Side-chain swaps in a minibinder against a cyanovirin-N domain protein

The target is a Cyanovirin-N domain-containing protein from Alternaria sect. Alternaria.

Target sequence: MKLHFAISCLAIATTTQAASYWCKCTGGSDVDIAGITYSCCSNGVSIPNKGTLTGQFFNKHKDCVVDAGSPLDVTSNSFANCCRGDPRAKLNGAQCNPN

Starting binder: QQQQQFSPEEQQEIRQLFQQFERRFRQFAREADRNPNLDEEDKQEFKELGRRAIQNIQQKQQQEGGYSASELRQIFKGYKGFFRNQLQN

A model of the two together, with the target as the first chain:
Amino acid sequence: MKLHFAISCLAIATTTQAASYWCKCTGGSDVDIAGITYSCCSNGVSIPNKGTLTGQFFNKHKDCVVDAGSPLDVTSNSFANCCRGDPRAKLNGAQCNPN
Amino acid sequence: QQQQQFSPEEQQEIRQLFQQFERRFRQFAREADRNPNLDEEDKQEFKELGRRAIQNIQQKQQQEGGYSASELRQIFKGYKGFFRNQLQN
Repeated sequence: MKLHFAISCLAIATTTQAASYWCKCTGGSDVDIAGITYSCCSNGVSIPNKGTLTGQFFNKHKDCVVDAGSPLDVTSNSFANCCRGDPRAKLNGAQCNPN
Repeated sequence: QQQQQFSPEEQQEIRQLFQQFERRFRQFAREADRNPNLDEEDKQEFKELGRRAIQNIQQKQQQEGGYSASELRQIFKGYKGFFRNQLQN
């Protein structure tokens, strides 16, 4: 007599997700980069279908720390759009990195 | 000076915006000097960034196009926020 046991192994897929991203405008003078990064950070950047994302500006690094609620590429592009739109300088974009 | 593409009234507002920001930044620099949470390197960076910001805005004001009063209000508001944040953190 054969007993067949069906054992369902629940594969728990653990994904390591960044809790935050560190974002900074790129492509200009240091003062323009710092000032525009601050403005984008404090005023917020528009995330498609999610509204405005603000962050915390760290004075030593001159970076914006934002929650990683959206994919890195979406967040980075939204930040870059803000950087390119500031009247101070024609910055070329942004770089966001996972924490 | 900038080409005469702005009305006399807008040119006056532009001059006032620069004067107001320069006064505010001198105030910020004095506050930085008194701030016990800033070391000497932080104080020097603060003053240098302010000097560069004013210089860059003035240089671009003299270039073709220049900033409108509306753009300058936005730019100076941004820098006031930035420098105030440096004094708090």

Binding was never measured, and every structure and outcome here comes from a computational prediction.

The first mutant, R52E in the binder's second helix, is expected to be a stronger binder than the start. Arginine and glutamate both lie against target V31. Elsewhere, binder Y67 settles against target P87, and binder K60 loses its salt bridge to target D32. These shifts don't readily explain why reversing the charge helps, but the mutant becomes the running best.

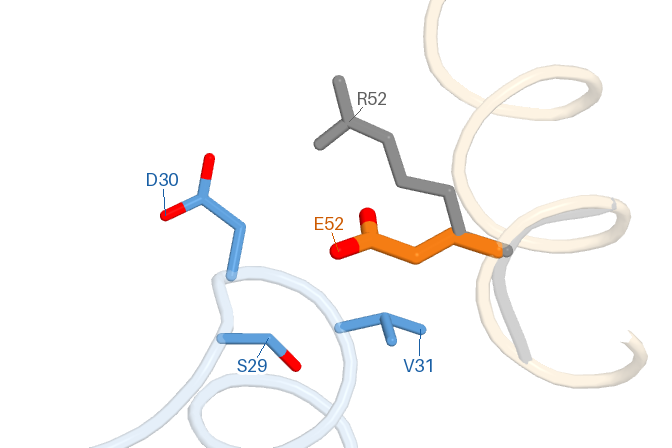
R52E near target S29, D30 and V31, with the old side chain in gray, the new one in orange and target residues in blue. Here and below, any dashes link polar atoms that lie close in one sampled model; some don't hold up in repeat predictions, and the text doesn't count them.

With I75V, in the third helix, predicted affinity increases, and the swap is kept. Valine is one carbon smaller and still rests on target P87 and R88. Binder Y67 and E71 lose packing on that loop, while binder D39, L49 and E52 reach target K60, D30 and S29, respectively. The smaller side chain may let the binder seat itself a little differently.

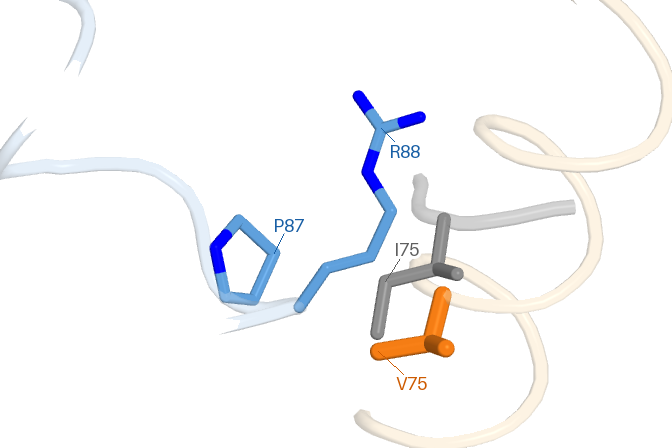
I75V beside target P87 and R88.

K60R, in the second helix, scores level with the running best and is not kept. The lysine has no stable partner, whereas arginine forms a salt bridge with target D32, hydrogen bonds to the backbone of target R88 and touches A89. New polar contacts can amount to little, perhaps because they replace equally good ones with water.

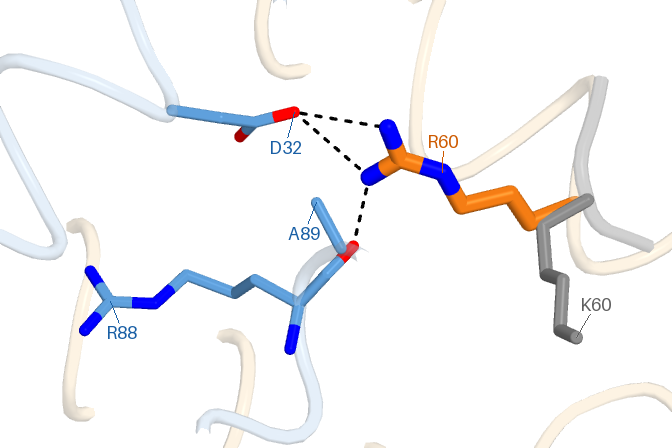
K60R with target D32, R88 and A89.

The combination of E52N, V75Y, Y79R and F82W is computed to be unfavorable. The binder docks differently, with Y75 against target W22, F58 and V65, and R79 paired with target D67. The old valine, tyrosine and phenylalanine covered a stretch of the target that includes P87, V31 and Y38. The replacements may be too bulky or too charged for it, though no single swap can be blamed.

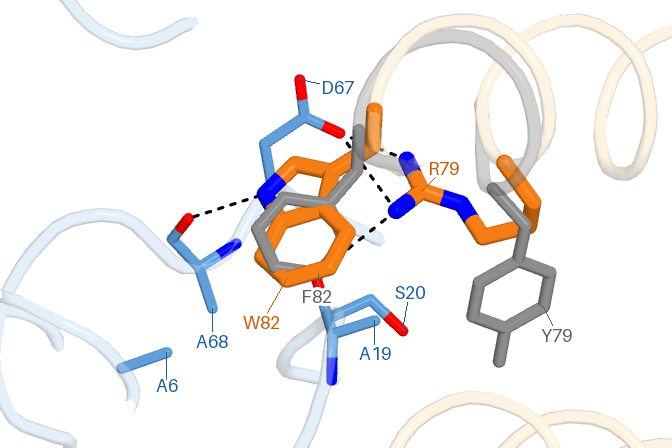
F82W and Y79R near target A19, D67 and A68, with the old binder laid onto the new pose.

Q55R leaves predicted affinity essentially unchanged. Neither side chain at this second-helix position holds a contact with the target, so the added charge has no evident partner. The glutamine stays.

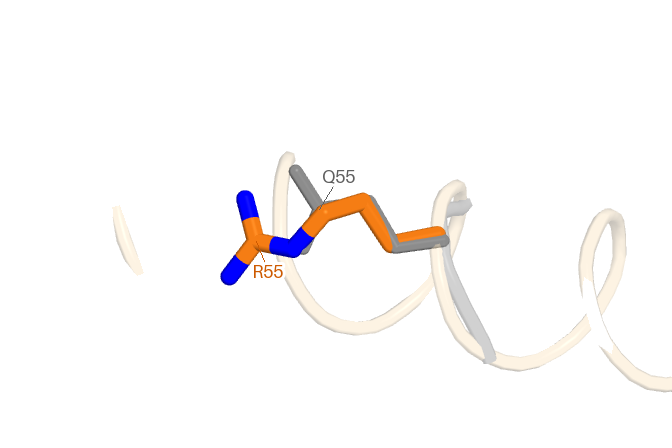
Q55R, with no target residue close enough to be drawn.

Next door, N56K is computed to be neutral. Asparagine hydrogen bonds to target S29 and D32. Lysine gives up S29, makes a salt bridge with D32 and reaches the backbone of target R88. It looks like an even trade, and the running best keeps N56.

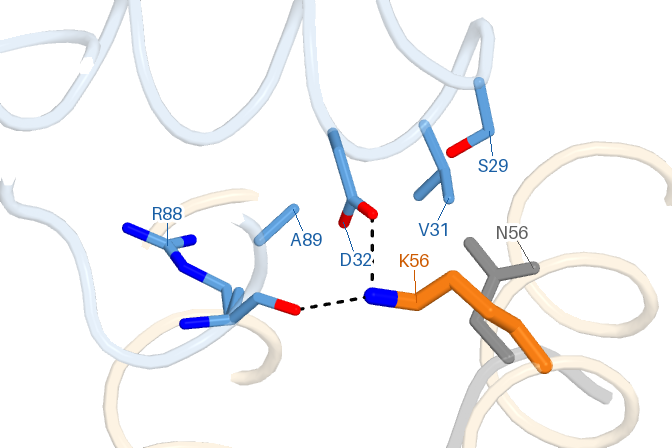
N56K among target S29, D32 and R88.

A mutant carrying D39N, D42A, N85S and Q86A is expected to be a much weaker binder. Both aspartates formed salt bridges with target K60, and neither replacement engages it. In the third helix, the shorter residues lose the hydrogen bonds to target N59 and K62. Stripping so much polar contact from one target segment probably explains the drop, but the individual costs are unknown.

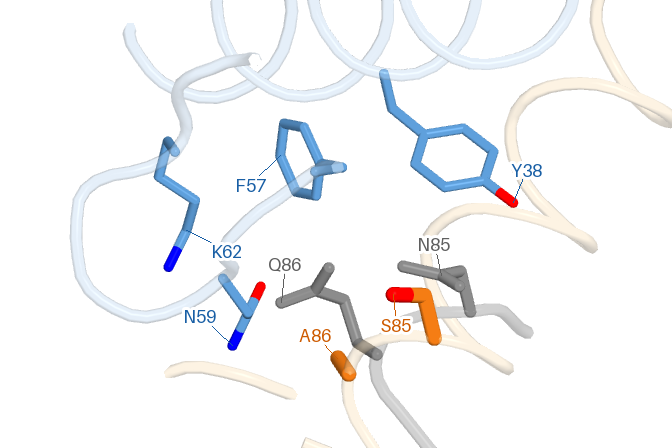
N85S and Q86A facing target Y38, N59 and K62.

On its own, N85A scores about the same as the running best and is set aside. Alanine cannot make the side-chain hydrogen bond to target N59, but the backbone bond to N59 and the contact with target Y38 survive. The amide appears dispensable.

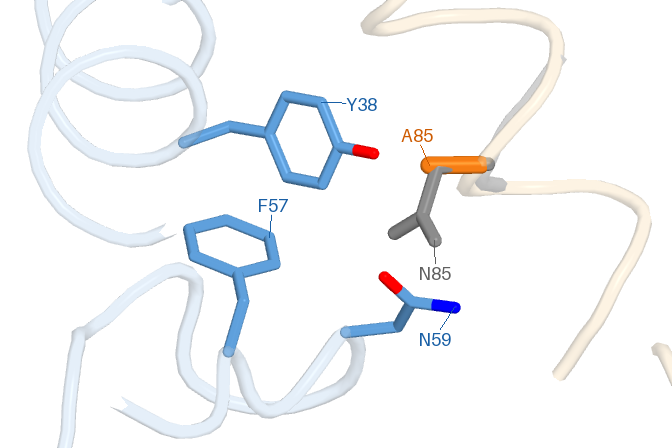
N85A beside target Y38, F57 and N59.

Predicted affinity decreases sharply with E52L, Y79D, N85I and N89S. The model cannot place this binder reliably, so there are no new contacts to read. Y79D is a plausible culprit, since it replaces a ring that lay on target V31 and R88 and hydrogen bonded to D32 with a carboxylate that D32 should repel. The other swaps could also contribute.

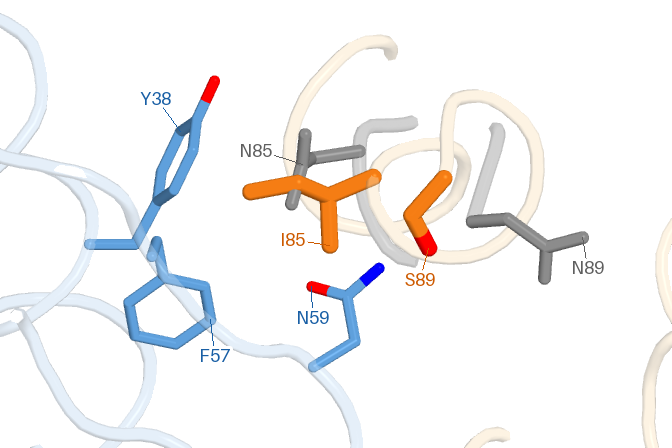
N85I and N89S near target Y38, F57 and N59, with the mutant laid onto the earlier design's pose.

Together, E52M, Y67H, G81S and F83M make no appreciable predicted difference and are not adopted. Methionine 52 covers target S29, D30 and V31 without the glutamate's hydrogen bonds to the target backbone or its unfavorable closeness to D30. Binder H67 loses the tyrosine's bonds to the P87 and R88 backbone, M83 leaves target V31, and S81 only grazes target Y38. These contacts may be minor, or gains and losses may cancel.

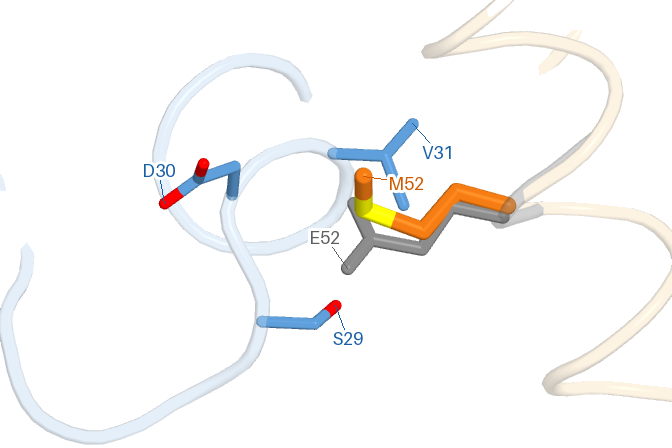
E52M against target S29, D30 and V31.

The single swap F82A scores far below the running best. The phenylalanine ring lies among target A34, G35, Y38, F57 and K62, a largely nonpolar surface that a methyl group cannot cover. The binder shifts to another pose, with A82 by target Y38, S39 and S42. The ring evidently serves as an anchor.

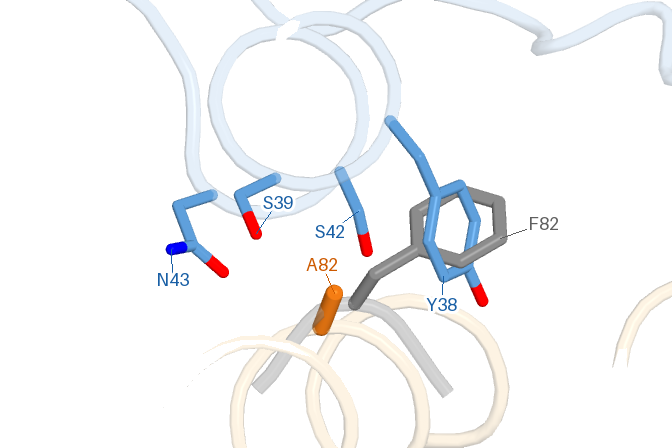
F82A near target Y38, S39 and S42, with the old binder laid onto the new pose.

Q3L, E22Q, E48R and G81A are jointly computed to be favorable, and all four enter the running best. Binder positions 3 and 22 stay clear of the target, and position 81 still just brushes target Y38. R48 makes a salt bridge with target D30, where the glutamate had no steady partner. Around target K62, binder L49 moves in as E45 and F82 let go. The new charge pair is the likeliest source of the gain, though alanine may also steady the third helix, and neither is tested alone.

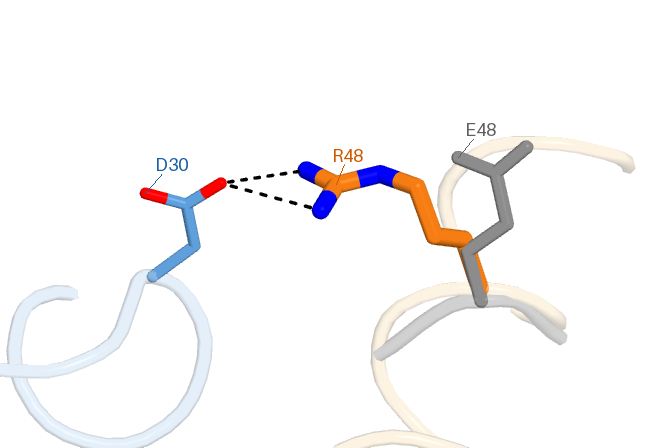
E48R and target D30.

Y67F, in the loop before the third helix, ties with the running best in the predictions. The tyrosine's hydrogen bond to the backbone of target R88 goes, and phenylalanine only skims P87 and R88. That bond seems to contribute little, and the swap is not retained.

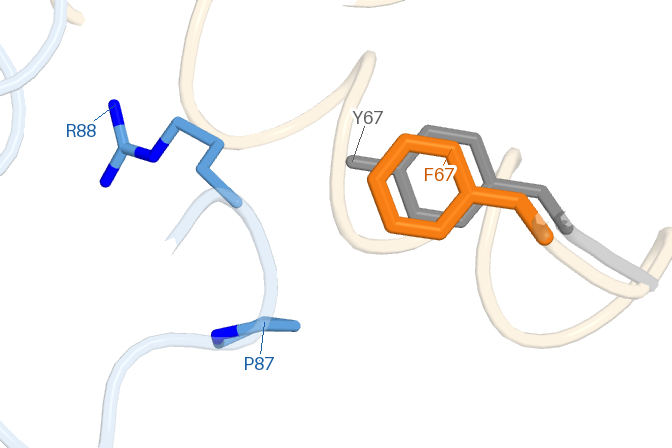
Y67F beside target P87 and R88.

The mutant with D39W, L49K, E52D and Q86L is expected to be a weaker binder. W39 drops the salt bridge to target K60, and L86 touches target N59 and K62 without hydrogen bonding to them. K49 gains a salt bridge to target D30, but D52 keeps only target V31, from which binder Y79 and F83 withdraw. The new pairing apparently cannot offset the combined losses.

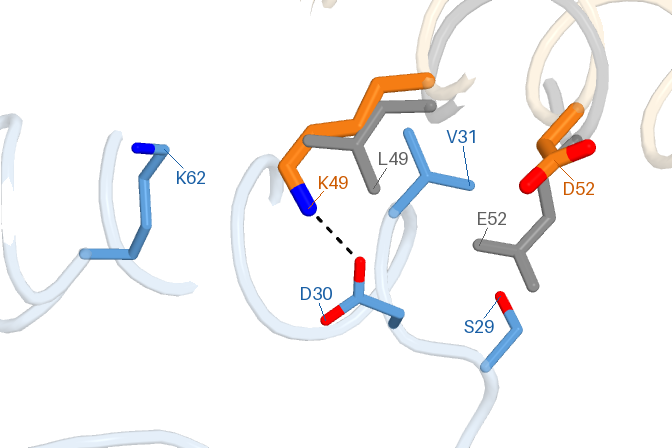
L49K and E52D near target S29, D30, V31 and K62.

Tried on the current running best, N85A is computed to have no real effect. As before, only its side-chain bond to target N59 disappears, while binder F82 now regains contact with target K62. Asparagine stays, though it seems optional in both backgrounds.

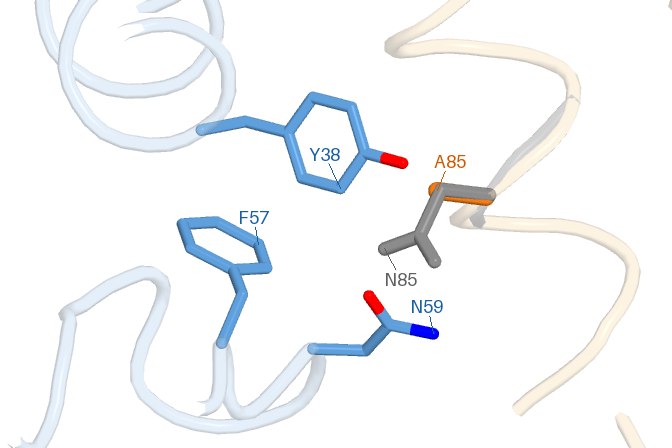
N85A with target Y38, F57 and N59.

E52D alone scores on a par with the running best and is not taken forward. The shorter acid still touches target V31, but it loses S29, D30 and the bonds to the target backbone, while escaping the like charge of D30. So the glutamate's hydrogen bonds are not essential, and this swap by itself doesn't account for the decline of the earlier mutant that contained it.

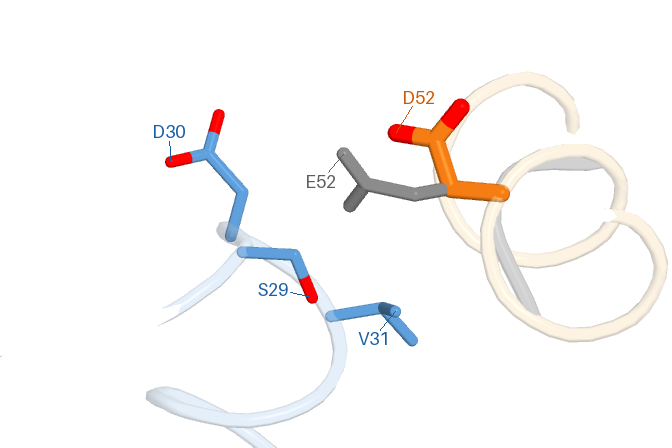
E52D next to target S29, D30 and V31.

Predicted affinity holds steady with G78Q, in the third helix. Glycine's backbone hydrogen bond to target R88 gives way to glutamine lying across P87 and R88, and binder Q74 also meets P87. There is room for a side chain here but no evident reward, so glycine remains.

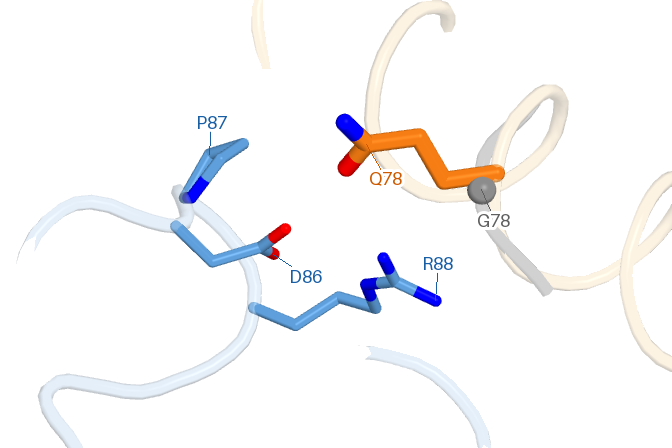
G78Q by target D86, P87 and R88.

R48Q, E52F, A53S and N85D together are computed to be strongly unfavorable, and no dependable pose emerges. The swaps remove the arginine that paired with target D30, put a bulky ring and a hydroxyl where the binder met target V31, and add a charge where it met Y38 and N59. Any of these could matter.

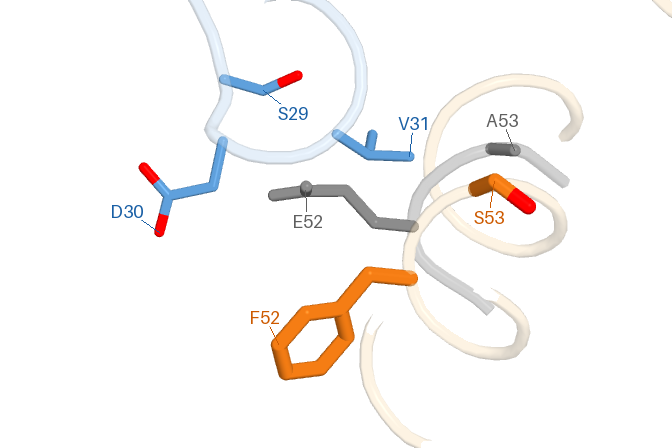
E52F and A53S near target S29, D30 and V31.

With E45N, E52S, V75I and Q86H, predicted affinity decreases steeply. N45 loses a marginal contact with target K62, and S52 retains only target V31. H86 still hydrogen bonds to target K62 but no longer to N59. Binder L49, A53 and N56 also lose their respective contacts with target K62, V31 and D32. Isoleucine 75 still meets target P87 and R88, but it undoes an earlier gain and may account for part of the loss.

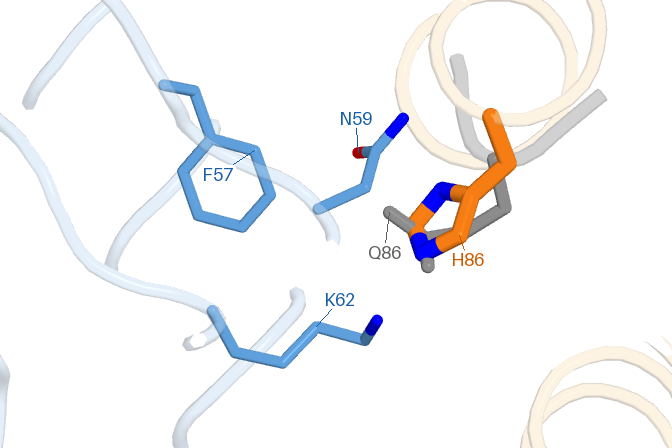
Q86H with target F57, N59 and K62.

The best design overall carries Q3L, E22Q, E48R, R52E, I75V and G81A. It is expected to be a much stronger binder than the start, and its interface is predicted with confidence.

Final binder: QQLQQFSPEEQQEIRQLFQQFQRRFRQFAREADRNPNLDEEDKQEFKRLGREAIQNIQQKQQQEGGYSASELRQVFKGYKAFFRNQLQN

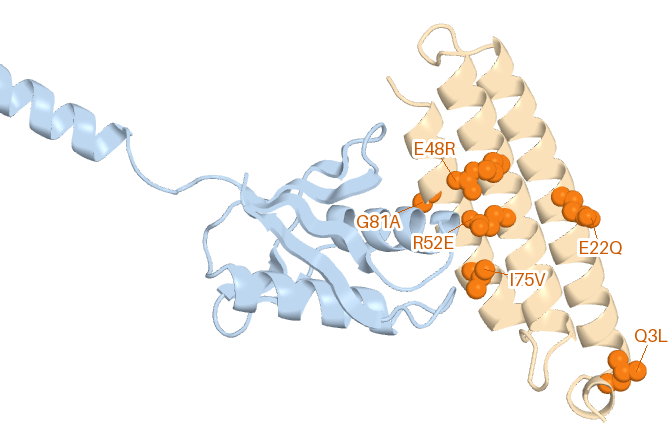
The final complex, with the target in pale blue, the binder in pale orange and the side chains that differ from the start as orange spheres.

For this target, the predictions favor a nonpolar center ringed by polar partners. The clearest requirement is binder F82, whose ring covers target A34, G35, Y38 and F57. Against target P87 and R88, valine at binder position 75 is preferred to isoleucine. Binder Y79 bridges target V31, D32 and R88, while binder L49 and A53 help enclose V31, although these three were changed only alongside other residues.

At the rim, the favored design offers acids at 39 and 42 to target K60, arginine at 48 to target D30, and glutamine at 86 to target N59 and K62, all on evidence from combined swaps. At binder position 52, glutamate is favored over arginine, and aspartate does about as well. Positions 55, 56, 60, 67, 78 and 85 each tolerate the single swap tried, and extra salt bridges to target D32 bring no predicted gain. The predictions argue against shrinking F82 to alanine and, less directly, against putting a charge at 79, crowding 75 and 82 with larger rings, or stripping the polar partners from target N59, K60 and K62.